One arginine on a helix of Endonuclease VII, our target, meets acidic, greasy and polar side chains of the binder all at once. Beside it runs a hydrophobic strip, edged with more positive charge.

Here is the target: MFLATTRRSPRMTRVPTCKDCIADGITTIRKPALTRAGNPVPGKRCVTHHRDRRKAARETAREQRLIDTYDIDLDEYDKIKDYQGGKCAICRIATGARRALAVDHDHATGYIRGCLCKPCNVMLGRARDSTEFFERAIEYLKSPPAFAVIGKRIAPIEREKLSARAELDT

And here is our starting binder, a helical miniprotein of 68 residues: GDDDDELDLEWLARFLRLMYRFLERLEEGPAGMERAFQEFADRFDDLGDDAREQIEFMDEFYDRYLRR

Predicted starting complex, target first:
């Protein structure tokens, strides 16, 4: 007479496979982070720890680039940005919420100047940092030569838009 | 070279026109224009460093959102 006991798998409390959950003593099973291909990310990290590690790595790398390139740290960068009102120093609109404002420097002296959005930073480079160019552009906009030569003439392509606006104001 | 200088000046002319219009529109009614400029800056940053692509983008943005 054969007495076979079927071995039941023990009822296992599922334990985390996330490396950082294990290190932190977290026993709750969290949602795993996956690559685009659907595979677990390194360390089988949960979405929370994977996001946190990526954020920390980006902040560390960004600070090292600031130090290596400009000899400023993130605290100094933030102080400059705060001095400018949290916005690009030229346009005074762009906040750098999606892409951080660039650190700008004077290529002739090496001095750090401030934090700019990319369009404003590129503008300075294309103008070769020429204050004289910008002064002449301001003068042109304030006193267009055409006003002196032909008076204020409205381009035909713009007249249709201006007429449409005038009708709406009636 | 001379070709690069001419391209830089073309770029500057487009950008200064665009910025003048933004600043003028901000004086008239700021809320929508601040958001529009932030969108411009974000999309501009997403472009590469090619001046022709940047000029084409500035022209398209100007014509669609700023000529009014």

The structures and binding effects we discuss are all computed, and only experiments could confirm them.

That arginine is the target's Arg126, touched by the binder's Asp8, Trp11, Leu12 and Gln54. Every swap is in the binder, and each mutant is compared with the parent, our best design so far.

## A charge reversal in helix 2

With p.Glu39Arg, predicted binding is much weaker. Glu39 has no steady contact with the target, yet the mutant cannot be placed with confidence. Perhaps added positive charge sits badly near this basic site; the contacts cannot tell us.

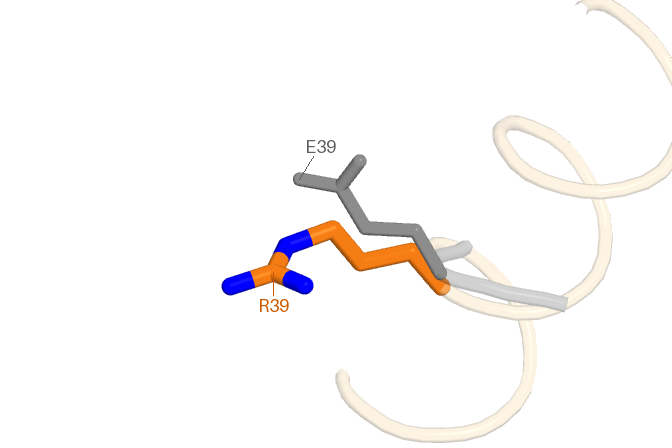
Here is p.Glu39Arg on the parent's pose, old side chain gray and new orange, with no target residue (blue in the close-ups) near enough to draw. Here and below, any dashes link polar atoms that lie close in one sampled model; a bond that most other predictions lack is treated as absent in the text.

## An aromatic ring in helix 3

Next, p.Gln54Phe comes out far behind in the prediction. Gln54 hydrogen-bonds to the target's Arg126, which a phenylalanine ring cannot do. That loss may be why no reliable complex emerges.

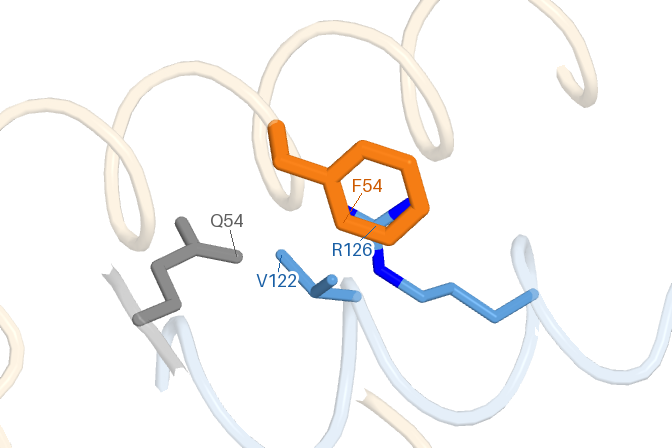
The p.Gln54Phe swap is overlaid on the parent's pose beside target Val122 and Arg126.

## Trading charges

The pair p.Arg35Asp + p.Glu39Arg leaves predicted binding much weaker, with the pose uncertain. Neither original residue steadily touches the target. This pair preserves net charge, so overall charge alone seems not to explain the trouble with Arg39.

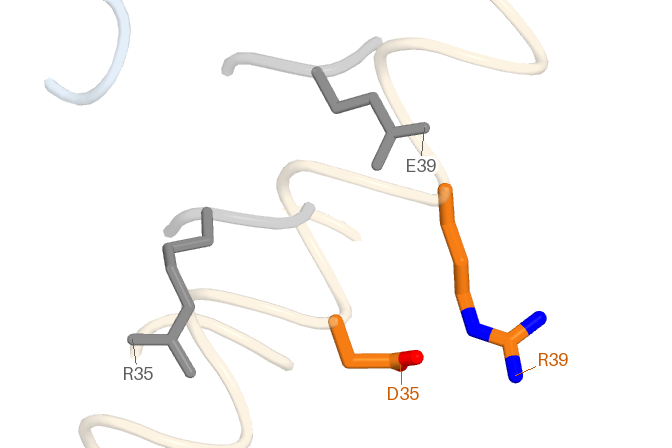
Both p.Arg35Asp and p.Glu39Arg are laid on the parent's pose, with no target residue nearby.

## Facing the arginine loop

For p.Asp46Arg, predicted binding is weaker. Asp46 forms salt bridges with the target's Arg98 and Arg99. The new arginine instead sits near Arg98, presumably turning attraction into repulsion.

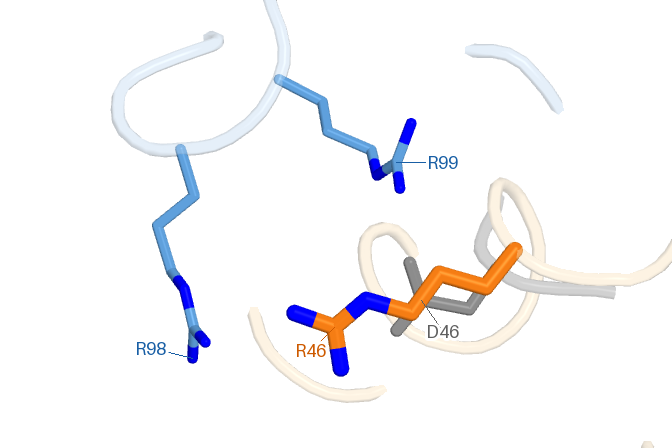
We see p.Asp46Arg with target Arg98 and Arg99.

## Position 35 alone

By itself, p.Arg35Asp comes out behind in the prediction. Neither side chain holds on to the target, and the binder's Leu9 even gains packing against target Phe133. The contacts leave this result unexplained.

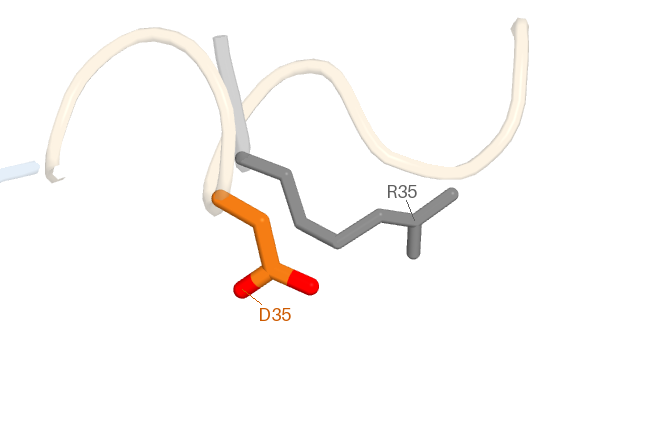
The p.Arg35Asp swap appears with no target residue in range.

## Adding a proline

Predicted binding is weaker for p.Arg35Asp + p.Ala51Pro, and the complex has no dependable pose. Ala51 only grazes the target's Arg126. Proline might disturb helix 3, but Asp35 already falls behind alone, so we cannot simply blame the proline.

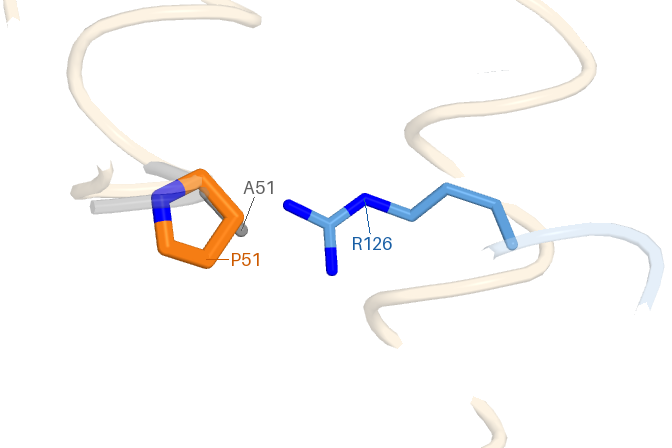
This view shows p.Ala51Pro and target Arg126.

## Near the tail

The swap p.Arg67Ile leaves predicted binding about level. Arg67 lies near the like charge of the target's Lys161; isoleucine removes that pairing and makes a backbone hydrogen bond to the lysine. The tail may be too loosely held for this to matter. Our parent is still the starting design.

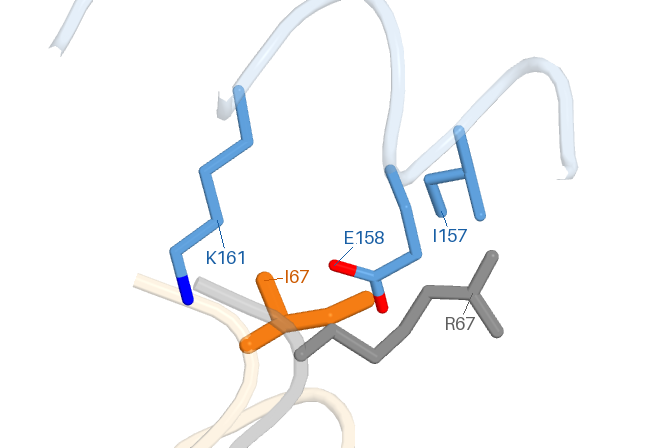
Target Ile157, Glu158 and Lys161 are drawn with p.Arg67Ile.

## From acid to amide

With p.Glu34Gln, the mutant comes out behind in the prediction. Glu34 rests against the target's Ile93, whereas glutamine only brushes Lys87, Ile93 and Thr95. Looser packing or the missing charge could be responsible.

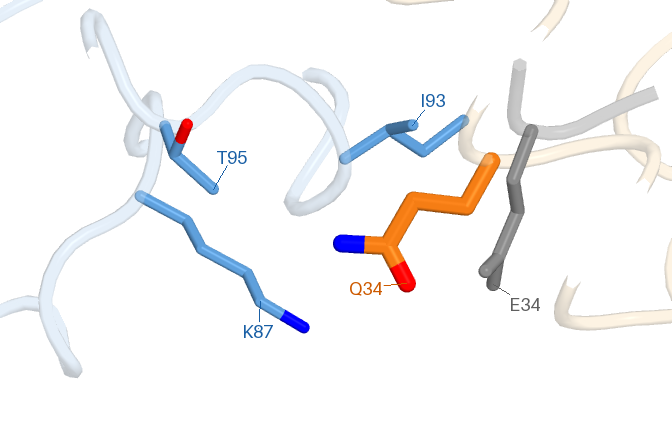
Here p.Glu34Gln is shown with target Lys87, Ile93 and Thr95.

## Helix 1 and the last residue

Now take p.Leu26Ile + p.Arg68His: predicted binding is stronger. Ile26 packs against the target's Ile93, as leucine did. At the tail, a glancing contact with target Arg165 becomes one with Lys161. A better hydrophobic fit or less positive charge might help, but we cannot separate the swaps. Both are carried into the new parent.

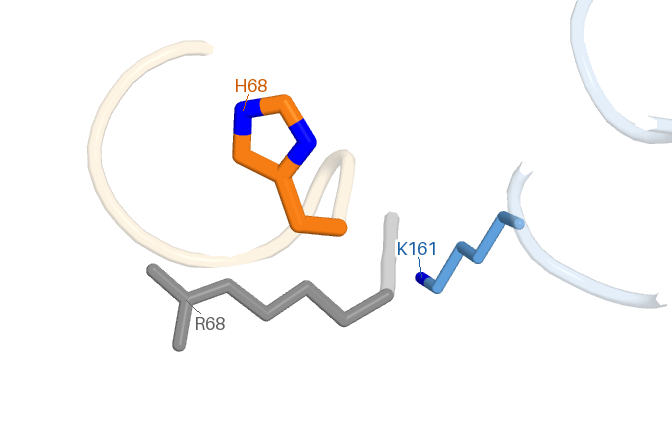
The p.Arg68His swap is shown beside target Lys161.

## Two charges along helix 2

The combination p.Gln38Glu + p.Asp46Arg comes out far behind in the prediction. Glu38 keeps glutamine's packing on target Ala94 and its hydrogen bond to the Thr95 backbone, adding another to Thr95. Arg46, however, replaces a salt bridge to target Arg99 with like charges side by side. The binder's Phe37 gains target Cys117 and its Asp42 pairs with Arg99, evidently without compensating. Either swap may contribute.

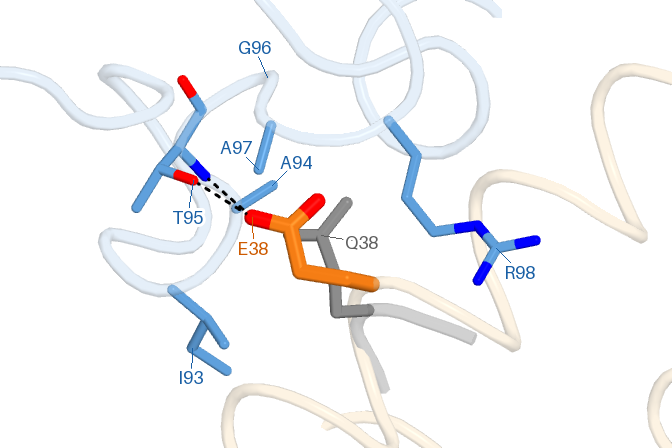
We see p.Gln38Glu against the target stretch from Ile93 to Arg98.

## A branched side chain and a serine

Predicted binding is much weaker with p.Leu12Ile + p.Asp46Ser. Leu12 nestles against the target's Met123, Arg126, Ala127 and Phe133; isoleucine, branching nearer the backbone, loses Met123. Ser46 merely skims target Arg99, giving up the salt bridge. Both losses are plausible causes.

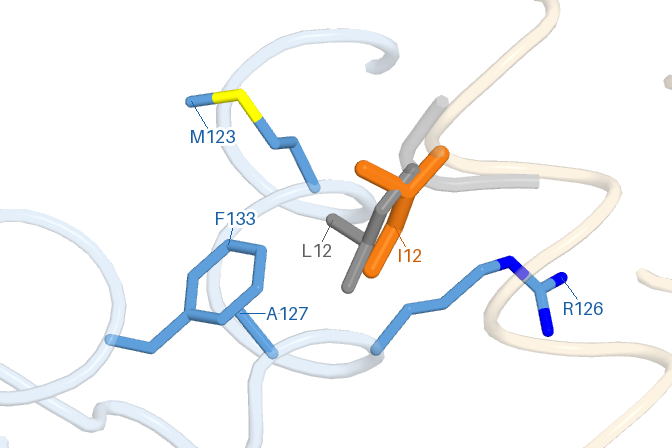
Target Met123, Arg126, Ala127 and Phe133 surround p.Leu12Ile.

## One added hydroxyl

The mutant p.Phe37Tyr comes out ahead in the prediction. Both rings lie against the target's Cys91 and Ile93. Tyrosine may suit the edge of this patch, keeping the packing while offering a polar tip, though the contacts reveal no clear cause. Tyr37 joins Ile26 and His68 in the parent.

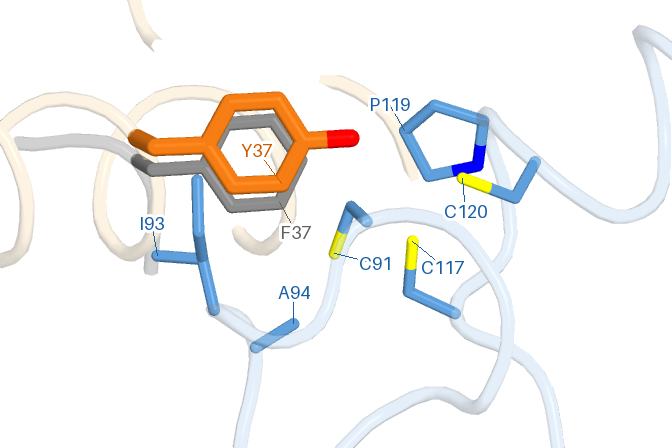
Here is p.Phe37Tyr among target Cys91, Ile93, Ala94, Cys117, Pro119 and Cys120.

## Ring size in helix 1

For p.Trp11Phe, predicted binding is far weaker. Phenylalanine still reaches the target's Val122, Met123 and Arg126, but binder Leu16 loses target Phe133, and binder Met19 loses target Cys91. The larger ring may seat the whole helix.

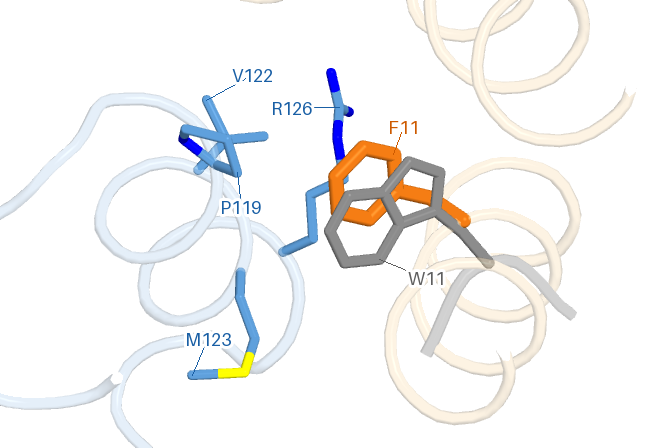
The p.Trp11Phe swap is drawn with target Pro119, Val122, Met123 and Arg126.

## Position 38 alone

On its own, p.Gln38Glu comes out far behind in the prediction, with no trustworthy pose. Gln38 packs on target Ala94 and hydrogen-bonds to the Thr95 backbone. Glutamate made those contacts in the earlier double mutant, which also fared badly, so the cost may lie in holding a charge against this loop.

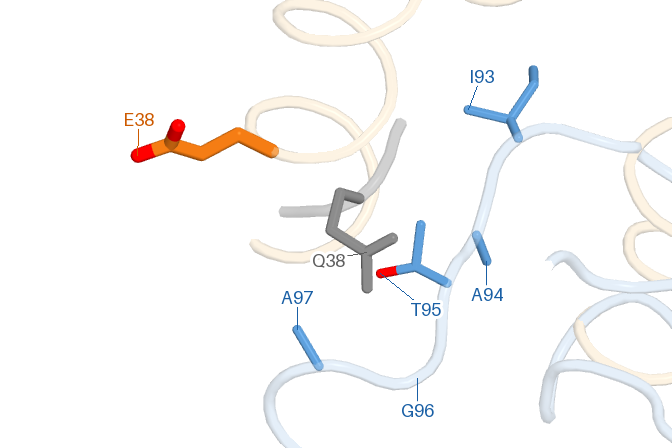
Overlaid on the parent's pose, p.Gln38Glu faces target Ile93 through Ala97.

## Two glutamates

Predicted binding is weaker for p.Glu39Arg + p.Glu53Val. Neither position steadily contacts the target before or after, but binder Met19 slips off target Cys91. Any effect seems indirect, and we cannot assign it to one swap.

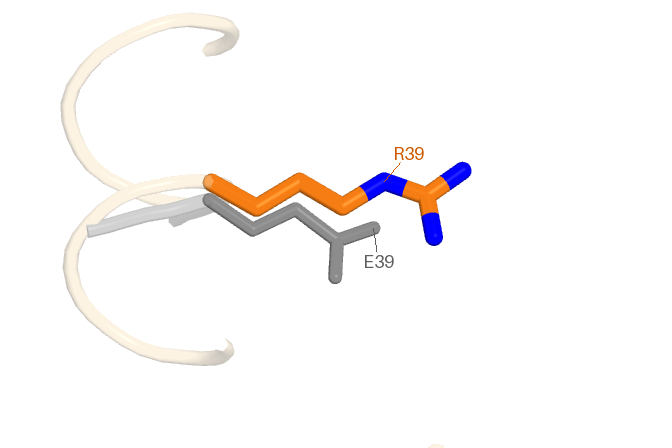
Here p.Glu39Arg appears with no target residue close enough to show.

## More bulk in helix 1

With p.Leu23Tyr, the mutant comes out behind in the prediction. Leucine only grazes the target's Cys91 and Ile93; tyrosine packs on both and hydrogen-bonds to the Cys91 backbone. Yet the binder's Leu16, Met19 and Asp45 lose their respective contacts with target Phe133, Cys91 and Arg99. The ring probably nudges the binder out of position.

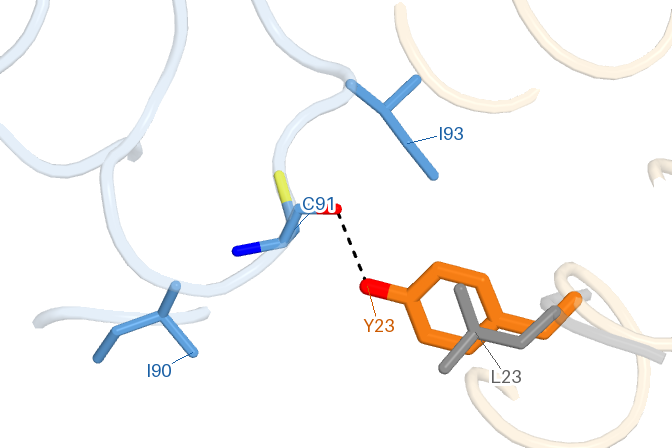
We see p.Leu23Tyr beside target Ile90, Cys91 and Ile93.

## What this target wants

Our best design carries p.Leu26Ile + p.Phe37Tyr + p.Arg68His: GDDDDELDLEWLARFLRLMYRFLERIEEGPAGMERAYQEFADRFDDLGDDAREQIEFMDEFYDRYLRH

Its predicted binding is much stronger than the starting design's, and its interface is confidently modelled.

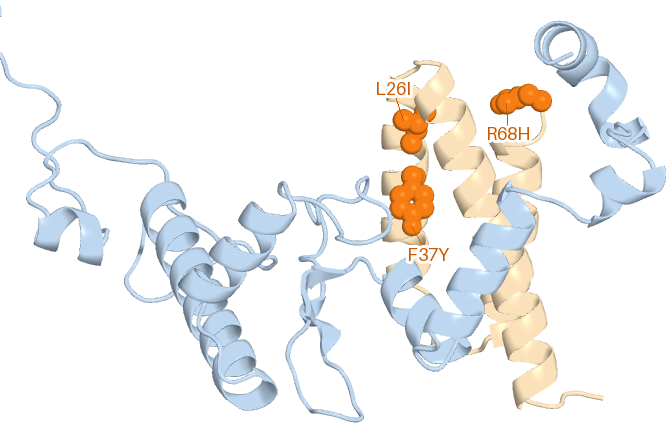
The final complex shows the target in pale blue, the binder in pale orange and the changed side chains as orange spheres.

The predictions favor a hydrophobic center. The binder's Trp11, Leu12, Phe15 and Leu16, with Phe40 and Phe44, cover the target from Pro119 to Phe133, and position 11 prefers tryptophan to phenylalanine. Against target Cys91 and Ile93, the favored arrangement has Tyr37, with Met19, Ile26 and Glu34 alongside.

Around that center, the modelled interface matches acids to the target's bases: binder Asp5 and Asp8 for Arg128 and Arg126; Asp42, Asp45 and Asp46 for Arg98 and Arg99; Asp49 for Lys118; and Glu28 for Arg165. Neutral glutamines are favored at binder positions 38 and 54, hydrogen-bonding to the target's Thr95 backbone and Arg126.

Finally, the predictions argue against arginine at binder position 46, glutamate at 38, a bulky ring at 23 or 54, and charge reversals at 35 and 39, even though those last positions make no steady contact with the target.